# Side-chain changes in a minibinder for a DUF192 protein

The target is a DUF192 domain-containing protein from Castellaniella: MRLYCARSFAARLLGLRLWPDWGARPRGLLLPGCRAVHTLGLAQPVDLVFLDAAGRVVRVLPRVDPGRCVLCRRARAVVELPAGYCARRDWRAQVEAAWLGRKIVV

The starting design is a 63-residue minibinder: MPSFDEMAALFPSREEAVRYYTQLAKEYGVELDAESLDDAAIILRENFPAIMAMVEKKRREQQ

Structure prediction before any mutation:
């Protein structure tokens, strides 16, 4: 699992569009500094994971349809993952580990 | 595009602006997953350009 950090709305959209096939190496988009997230303009559902300031998972919303806006007040970052990723046995450990190695997408 | 706060200043109160935009979004298939007006306000403040762009897109599609 690899997380790409987006600091702008445009980088968020490019990140999702640049990795439409998340095949053997799943990728996630990290939205830093966010408590609220939207799925507007997406073509398919995503899993949403909310992280605190230390990168620990505080909320999970699996399979969120397009056209939603959601809030987690305790969150300080959001991760968008391919729908169904959070059904994997080790997903939490992999997301939290990937947070440490995150890359910035401008 | 004006921020949510800038648009809300045109209403008699912030609460009325939140109710208006929450209902407007819902009418065009944009769901604000909020348990309170305060939560809806946070969602609107943080996502206003994207919400309004989608509302306008769906409005044009309905003609």
């Amino acid at each position: 699992m690899r997380l790409y950090c987006a600091r702008s709305f445009a980088a968020r959209l490019l990140g999702l569009r640049l990795w439409p096939d998340w095949g053997a190496r799943p990728r996630g988009l990290l939205l830093p500094g966010c408590r609220a997230v939207h799925t507007l303009g997406l073509a398919q559902p995503v899993d949403l994971v909310f992280l605190d300031a230390a990168g620990r998972v505080v909320r999970v919303l699996p399979r969120v349809d397009p056209g939603r806006c959601v809030l987690c007040r305790r969150a300080r970052a959001v991760v968008e993952l391919p729908a169904g990723y959070c059904a994997r046995r080790d997903w939490r450990a992999q997301v939290e580990a990937a947070w440490l190695g995150r890359k910035i997408v401008v | 595009m004006p921020s949510f706060d800038e648009m809300a200043a045109l209403f008699p109160s912030r609460e009325e602006a939140v109710r208006y935009y929450t209902q407007l979004a819902k009418e065009y298939g944009v769901e604000l997953d909020a348990e309170s007006l305060d939560d809806a306000a946070i969602i609107l403040r943080e996502n206003f350009p994207a919400i309004m762009a989608m509302v306008e897109k769906k409005r044009r599609e309905q003609q």

The site includes two stretches of target strand, A36 to H38 and G67 to L71, and the target loop residues R35, L40, G41 and R73. It offers nonpolar side chains, positively charged arginines and backbone groups able to form hydrogen bonds.

All structures and binding effects here are computed estimates, untested by experiment. Each variant applies its changes to the running best binder. Initially that is the starting design, which cannot be placed on the target with confidence.

## E46Q

Would E46Q make the binder hold the target any differently from the running best? Yes, more weakly, according to the prediction.

The change removes a negative charge from the binder's third helix while keeping the side chain's size. Neither design has a dependable position on the target, so contacts cannot explain the loss. E46 stays.

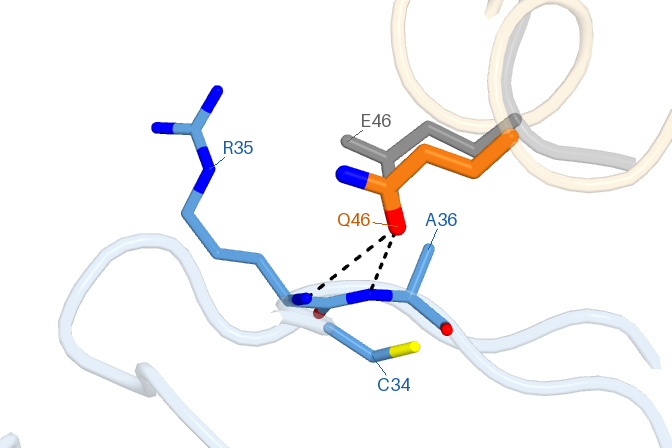
E46Q near target C34, R35 and A36, with the old side chain in gray, the new one in orange and target residues in blue. Throughout, dashed lines are the polar contacts of just the one model drawn; the text counts only contacts that most of the models share.

## D33S/D39G/I42T

Does D33S/D39G/I42T give the target a stronger partner than the running best? No, the predicted partner is weaker.

The binder loses an acid at loop position 33, and another acid and a nonpolar side chain in helix 3. Glycine may also loosen that helix, but with no reliable complex before or after, the cause is uncertain. The starting design remains the running best.

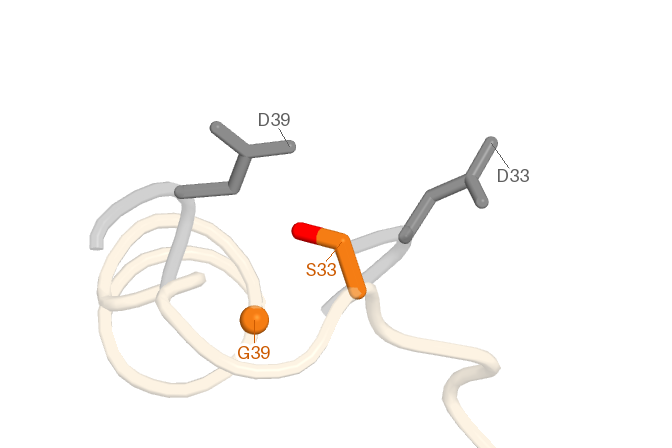
D33S and D39G, with the old binder laid onto the new pose and no target residue near enough to draw.

## I51L

How does the I51L variant stack up against the running best? It falls behind on predicted binding.

Leucine keeps this helix 3 position nonpolar and only moves the branch in the side chain. The binder's placement is still unresolved, leaving no contacts to interpret, and the change is dropped.

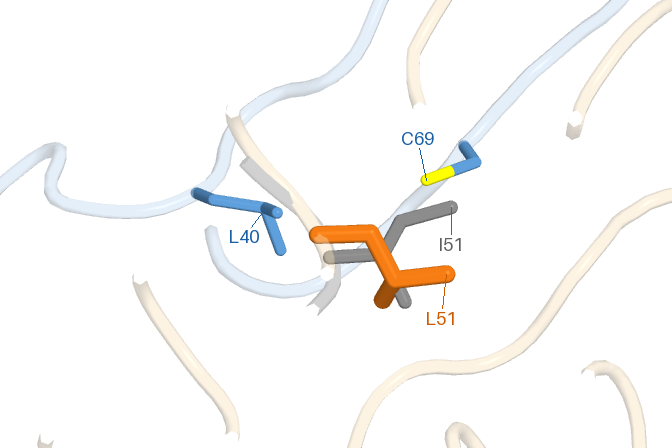
I51L beside target L40 and C69.

## M54F

Is binding preserved, improved or reduced following M54F? It is predicted to improve greatly.

The binder now takes a well-defined position, with F54 in helix 3 resting against target L40. A broad, rigid ring probably covers that leucine better than flexible methionine does. In this arrangement, the binder's loop at 30 to 33 runs beside the target strand containing C69, and helix 3 lies across the site. M54F is carried forward.

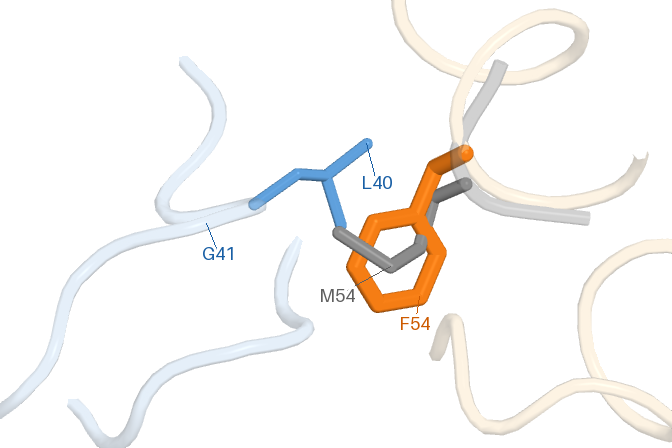
M54F beside target L40 and G41.

## L32Y/D38V/I51V

Does L32Y/D38V/I51V disrupt the binder's association with the target? Yes, the modeled association is severely disrupted.

In the running best, loop residue L32 and helix residue I51 both press against target C69, while binder D38 only grazes target R73. The variant has no reliable placement. Enlarging one side chain at the cysteine while shrinking the other may spoil the fit, though no single change can be blamed. None is kept.

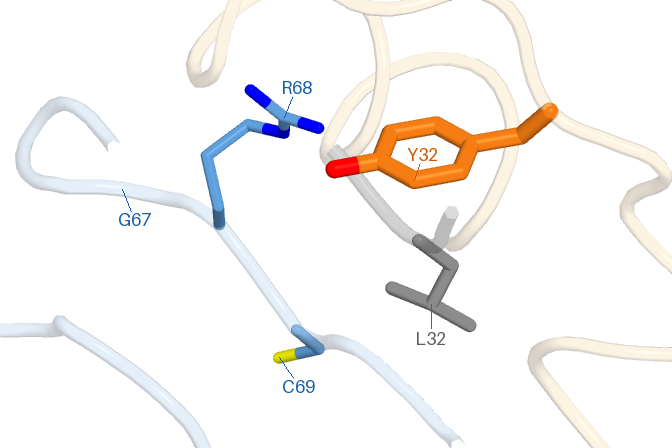
L32Y near target G67, R68 and C69, with the variant laid onto the earlier pose.

## D33E/I42S/A50I

Suppose D33E/I42S/A50I were introduced: what would happen to binding? It would be expected to weaken sharply.

Binder D33 forms a salt bridge with target R68 and a backbone hydrogen bond with target C69. On helix 3, I42 meets target R35 and L71, and A50 meets target H38. After the changes, the binder's position becomes uncertain. Serine may give up useful nonpolar contact, or isoleucine may crowd the histidine. The M54F design remains the running best.

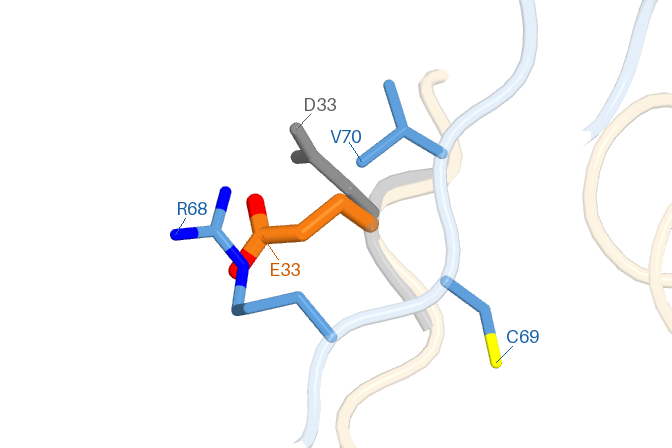
D33E near target R68, C69 and V70, overlaid on the earlier pose.

## D38N/A50S

Would D38N/A50S leave the binder binding any differently from the running best? Yes, far more weakly in the model.

Both changes lie in helix 3, where D38 brushes target R73 and A50 sits against target H38. Together they leave no dependable complex. Lost negative charge near an arginine, or serine's lower preference for helices, might contribute, but these modest contacts do not explain so large a drop. Both changes are discarded.

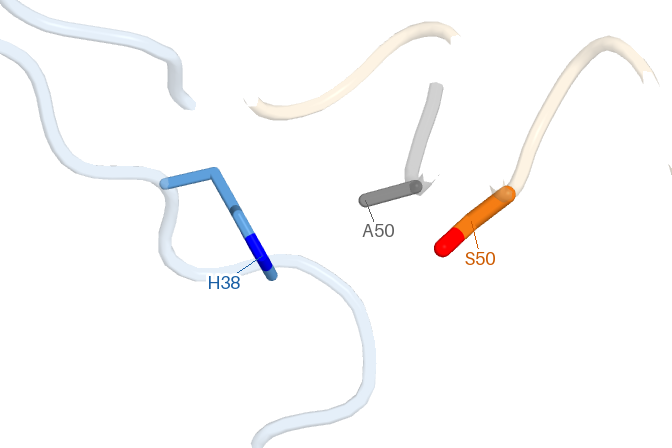
A50S beside target H38, overlaid on the earlier pose.

## L32Y/E46L/A50P

Does the target gain a stronger partner with L32Y/E46L/A50P? No, it is predicted to get a much weaker one.

Beforehand, binder L32 touches target C69, binder E46 pairs with target R35 and touches A36, and binder A50 meets target H38. The variant cannot be placed reliably. Proline is a plausible culprit because it interrupts helical hydrogen bonding, although L32Y has also appeared in another large loss. The running best stands.

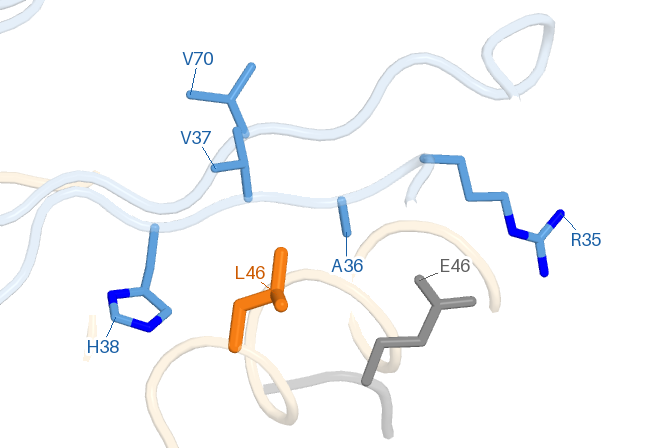
E46L near target R35, A36, V37, H38 and V70, overlaid on the earlier pose.

## D33E/N47L

Where does D33E/N47L stand against the running best? It comes out ahead on computed binding.

In helix 3, polar N47 only skims target A36, V37 and H38, whereas L47 settles against all three and reaches target C69. Leucine seems well suited to this largely nonpolar patch spanning both strands.

In the loop, E33 retains the salt bridge to target R68, the backbone bond to C69 and the contact with V70, and it now also lies against R68 and C69. Either change could account for the gain, and both are carried forward.

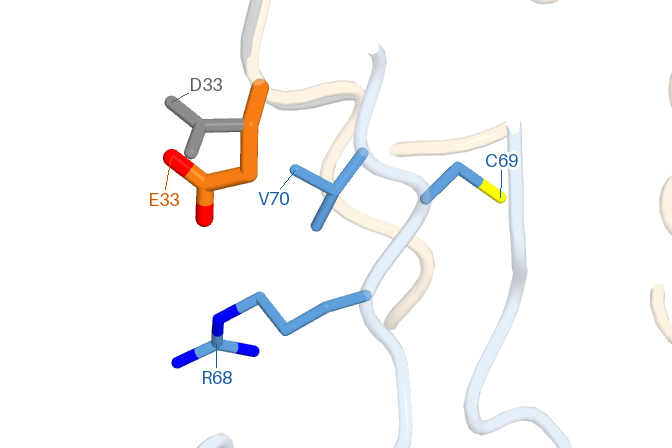
D33E beside target R68, C69 and V70.

## V30L/I43Y

Does V30L/I43Y preserve, improve or reduce binding? It reduces predicted binding.

Loop residue L30 keeps valine's contact with target L40 and adds C69. In helix 3, Y43 keeps isoleucine's contacts with target C69 and L71, adds A36 and V70, and hydrogen-bonds to the L71 backbone. Binder E46 also gains packing against target C34 and R35.

However, binder E31 loses its backbone hydrogen bonds to target G67 and C69 and its contact with R68. The bulkier side chains may push the loop off the strand, costing more than the added contacts repay. Neither change is kept.

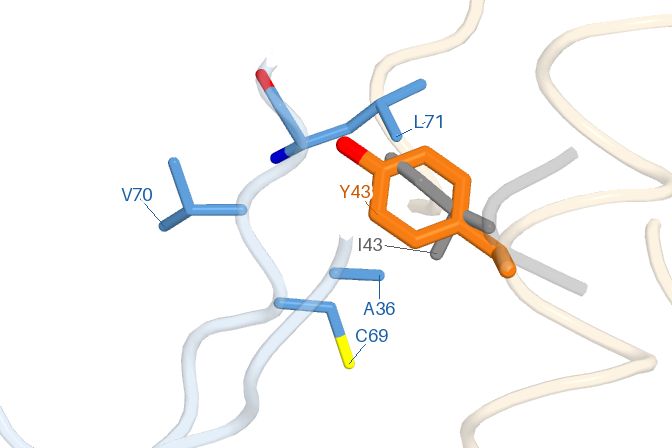
I43Y among target A36, C69, V70 and L71.

## I51Q

Does I51Q disrupt association with the target? Yes, and the predicted disruption is large.

Binder I51 rests on target C69, and with glutamine there the complex is no longer well defined. A polar amide probably fits poorly among the nonpolar groups around that cysteine. Since leucine also does worse in the starting design, shape may matter too. I51 stays.

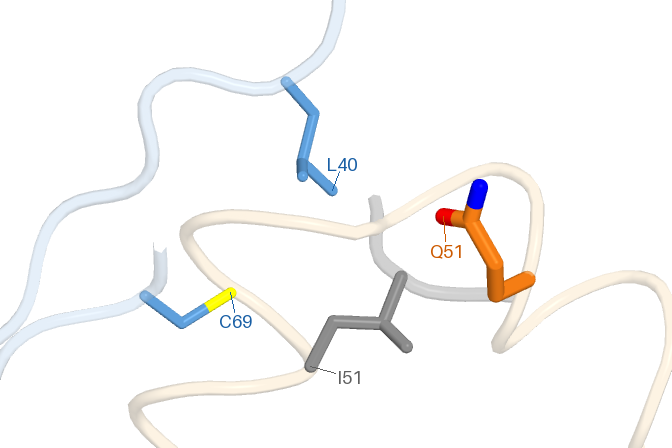
I51Q near target L40 and C69, overlaid on the earlier pose.

## E31A/I43M/A50S

What would happen to binding if the binder took on E31A/I43M/A50S? It would probably weaken, judging by the model.

Loop residue A31 keeps the backbone bonds to target G67 and C69 but loses glutamate's contact with R68. In helix 3, M43 adds target V70 to the existing C69 and L71 contacts, and S50 adds a hydrogen bond to target H38. Meanwhile, binder E33 stops packing against target C69. The losses along the loop may outweigh the gains on the helix, and the variant is set aside.

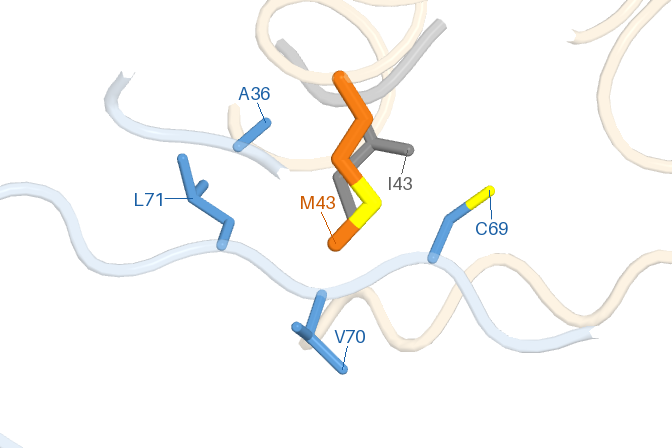
I43M among target A36, C69, V70 and L71.

## E46L

Would the binder bind any differently with E46L? No, its predicted binding is essentially the same.

Leucine keeps this helix position against target A36 but gives up the salt bridge to target R35. That bridge may contribute little, or nonpolar contact may compensate for it. The running best retains E46.

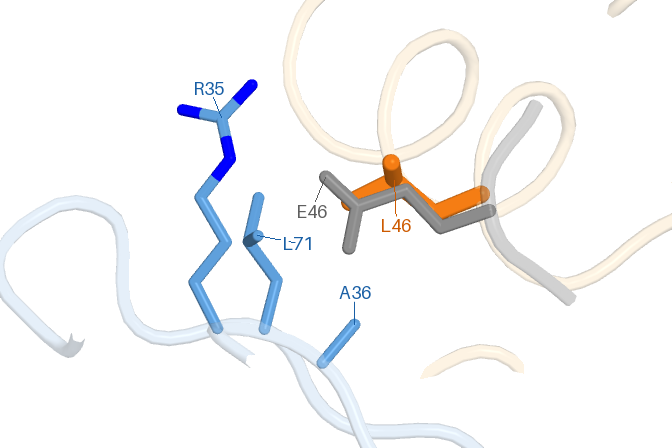
E46L beside target R35, A36 and L71.

## F54Y

Does F54Y offer the target a stronger partner than the running best? No, an equivalent one is predicted.

Tyrosine lies against target L40 as phenylalanine does. This suggests that the ring supplies the useful surface and the hydroxyl is merely tolerated. F54 stays.

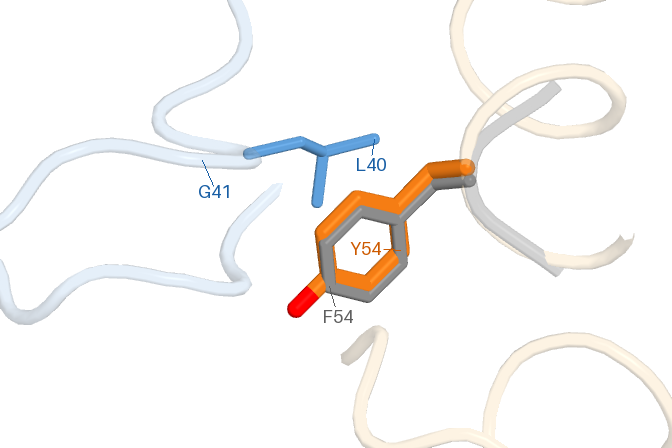
F54Y beside target L40 and G41.

## E31T/R45E/E46D

How does E31T/R45E/E46D compare with the running best? It moves ahead on predicted binding.

Loop residue T31 preserves the backbone bonds to target G67 and C69 and the contact with R68, and threonine generally suits such an extended backbone. In helix 3, R45 has no lasting target contact, while E45 lightly touches target R35. D46 keeps the salt bridge to that arginine and now leans on it in place of target A36.

Replacing a positive charge with a negative one near target R35 plausibly helps, but the contributions cannot be separated. All three changes join the running best.

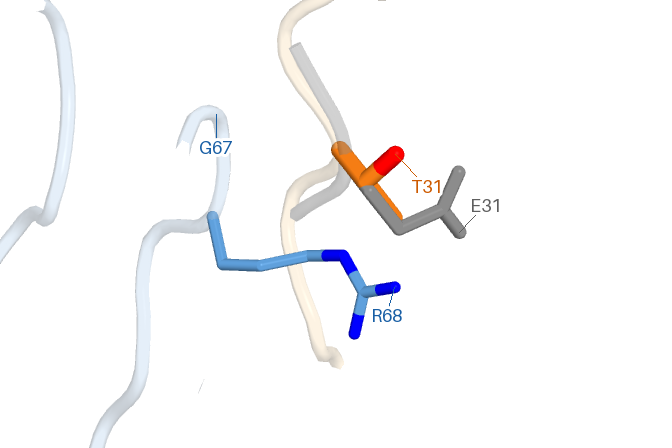
E31T beside target G67 and R68.

## E33A/L47N

Is binding preserved, improved or reduced after E33A/L47N? It is greatly reduced in the prediction.

Alanine cannot make E33's salt bridge with target R68, and asparagine replaces the leucine covering target A36, V37, H38 and C69. The binder loses its defined position. An earlier running best has a clear placement with N47 and an acid at 33, so the loss may reflect the missing acid or the weakening of loop and helix together. E33 and L47 stay.

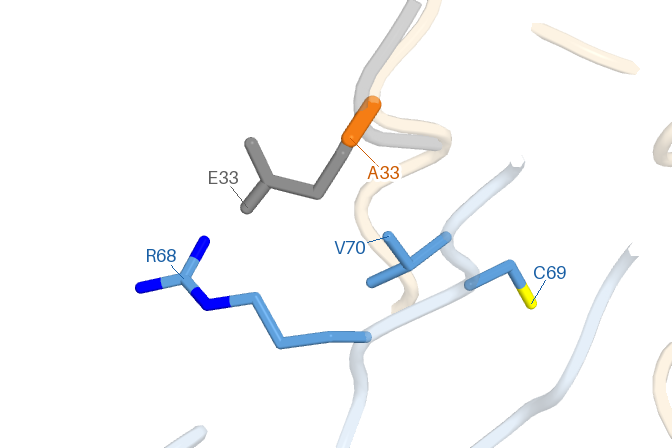
E33A beside target R68, C69 and V70.

## F54P

Does F54P disrupt the binder's hold on the target? Yes, the computed association is far weaker.

Proline makes no sustained target contact where phenylalanine covers target L40, and binder D46 also stops packing against target R35. Removing the aromatic ring probably costs an anchor, and proline may distort helix 3 as well. The change is dropped.

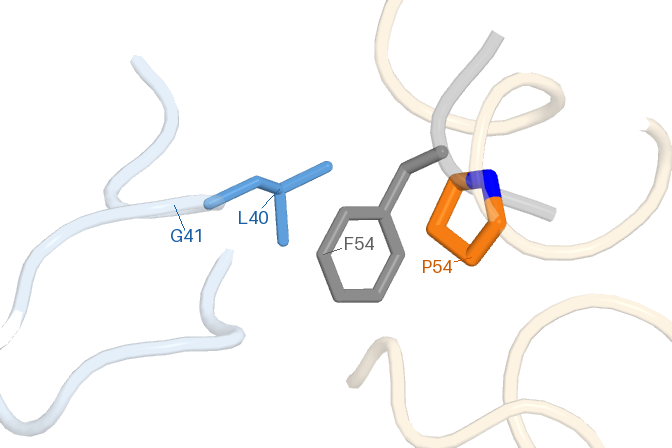
F54P near target L40 and G41.

## I42R/D46Q/V55I

Suppose I42R/D46Q/V55I were made in helix 3: how would binding respond? It would be expected to weaken.

Binder I42 lies against target R35 and L71. Arginine keeps the latter contact but brings its positive charge close to target R73. Binder Q46 trades the salt bridge with target R35 for contact with target A36 and a hydrogen bond to its backbone. Neither side chain at 55 steadily touches the target.

Although binder D38 gains a salt bridge to target R73, the overall charge match is probably poorer. The running best is unchanged.

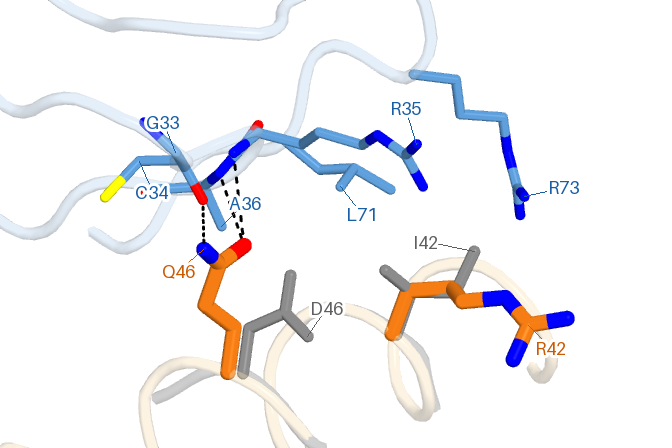
D46Q and I42R near target G33, C34, R35, A36, L71 and R73.

## V30I/D38Q

Would V30I/D38Q leave binding any different from that of the running best? No, the prediction is about level.

In the loop, I30 touches target L40 as valine does. In helix 3, Q38 only grazes target R73, like the aspartate it replaces. Both positions appear to tolerate these changes, and neither is adopted.

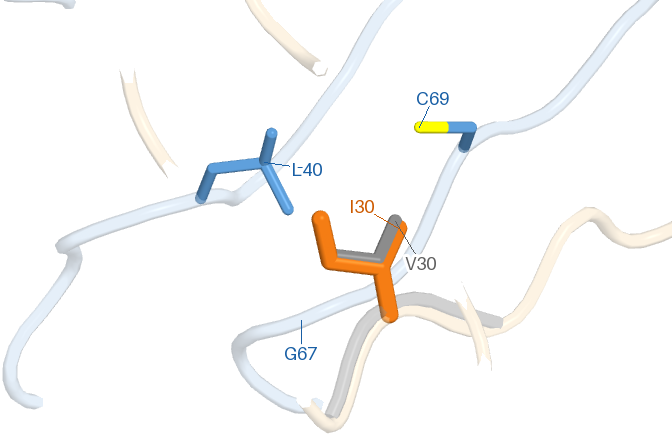
V30I near target L40, G67 and C69.

## The overall best design

The best design carries E31T/D33E/R45E/E46D/N47L/M54F: MPSFDEMAALFPSREEAVRYYTQLAKEYGVTLEAESLDDAAIILEDLFPAIMAFVEKKRREQQ

It is predicted to bind far better than the starting design, and its interface is modeled with confidence.

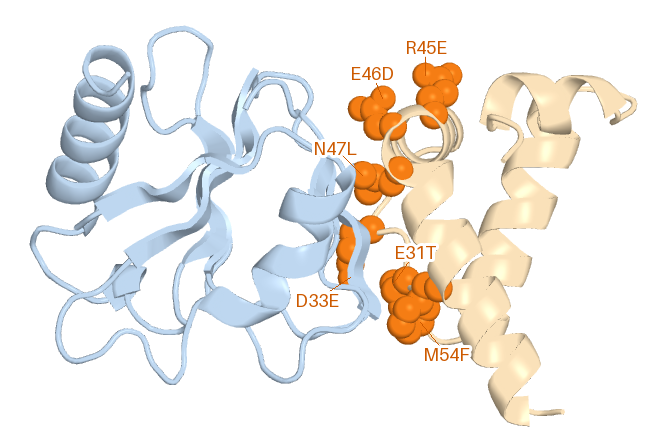
The whole final complex, with the target in pale blue, the binder in pale orange and side chains that differ from the start as orange spheres.

## What this target wants from a binder

The predictions favor a binder loop that pairs with the target's strand, with the backbone at 31 and 33 hydrogen-bonding along target G67 to C69. Threonine fits at 31, glutamate at 33 complements target R68, and nonpolar residues at 30 and 32 cover target L40 and C69.

On helix 3, they favor an aromatic ring at 54 against target L40 and isoleucine at 51 against target C69, both supported by single changes. Combined changes point to leucine at 47 across the two strands, isoleucines at 42 and 43 against target L71, and alanine at 50 beside target H38. Acids at 39, 45 and 46 suit target R73 and R35, though the salt bridge from 46 appears replaceable.

The predictions argue against proline in this helix, polar replacements on its nonpolar face, positive charge near the target's arginines, and extra bulk that gains contacts at the expense of the loop's backbone hydrogen bonds.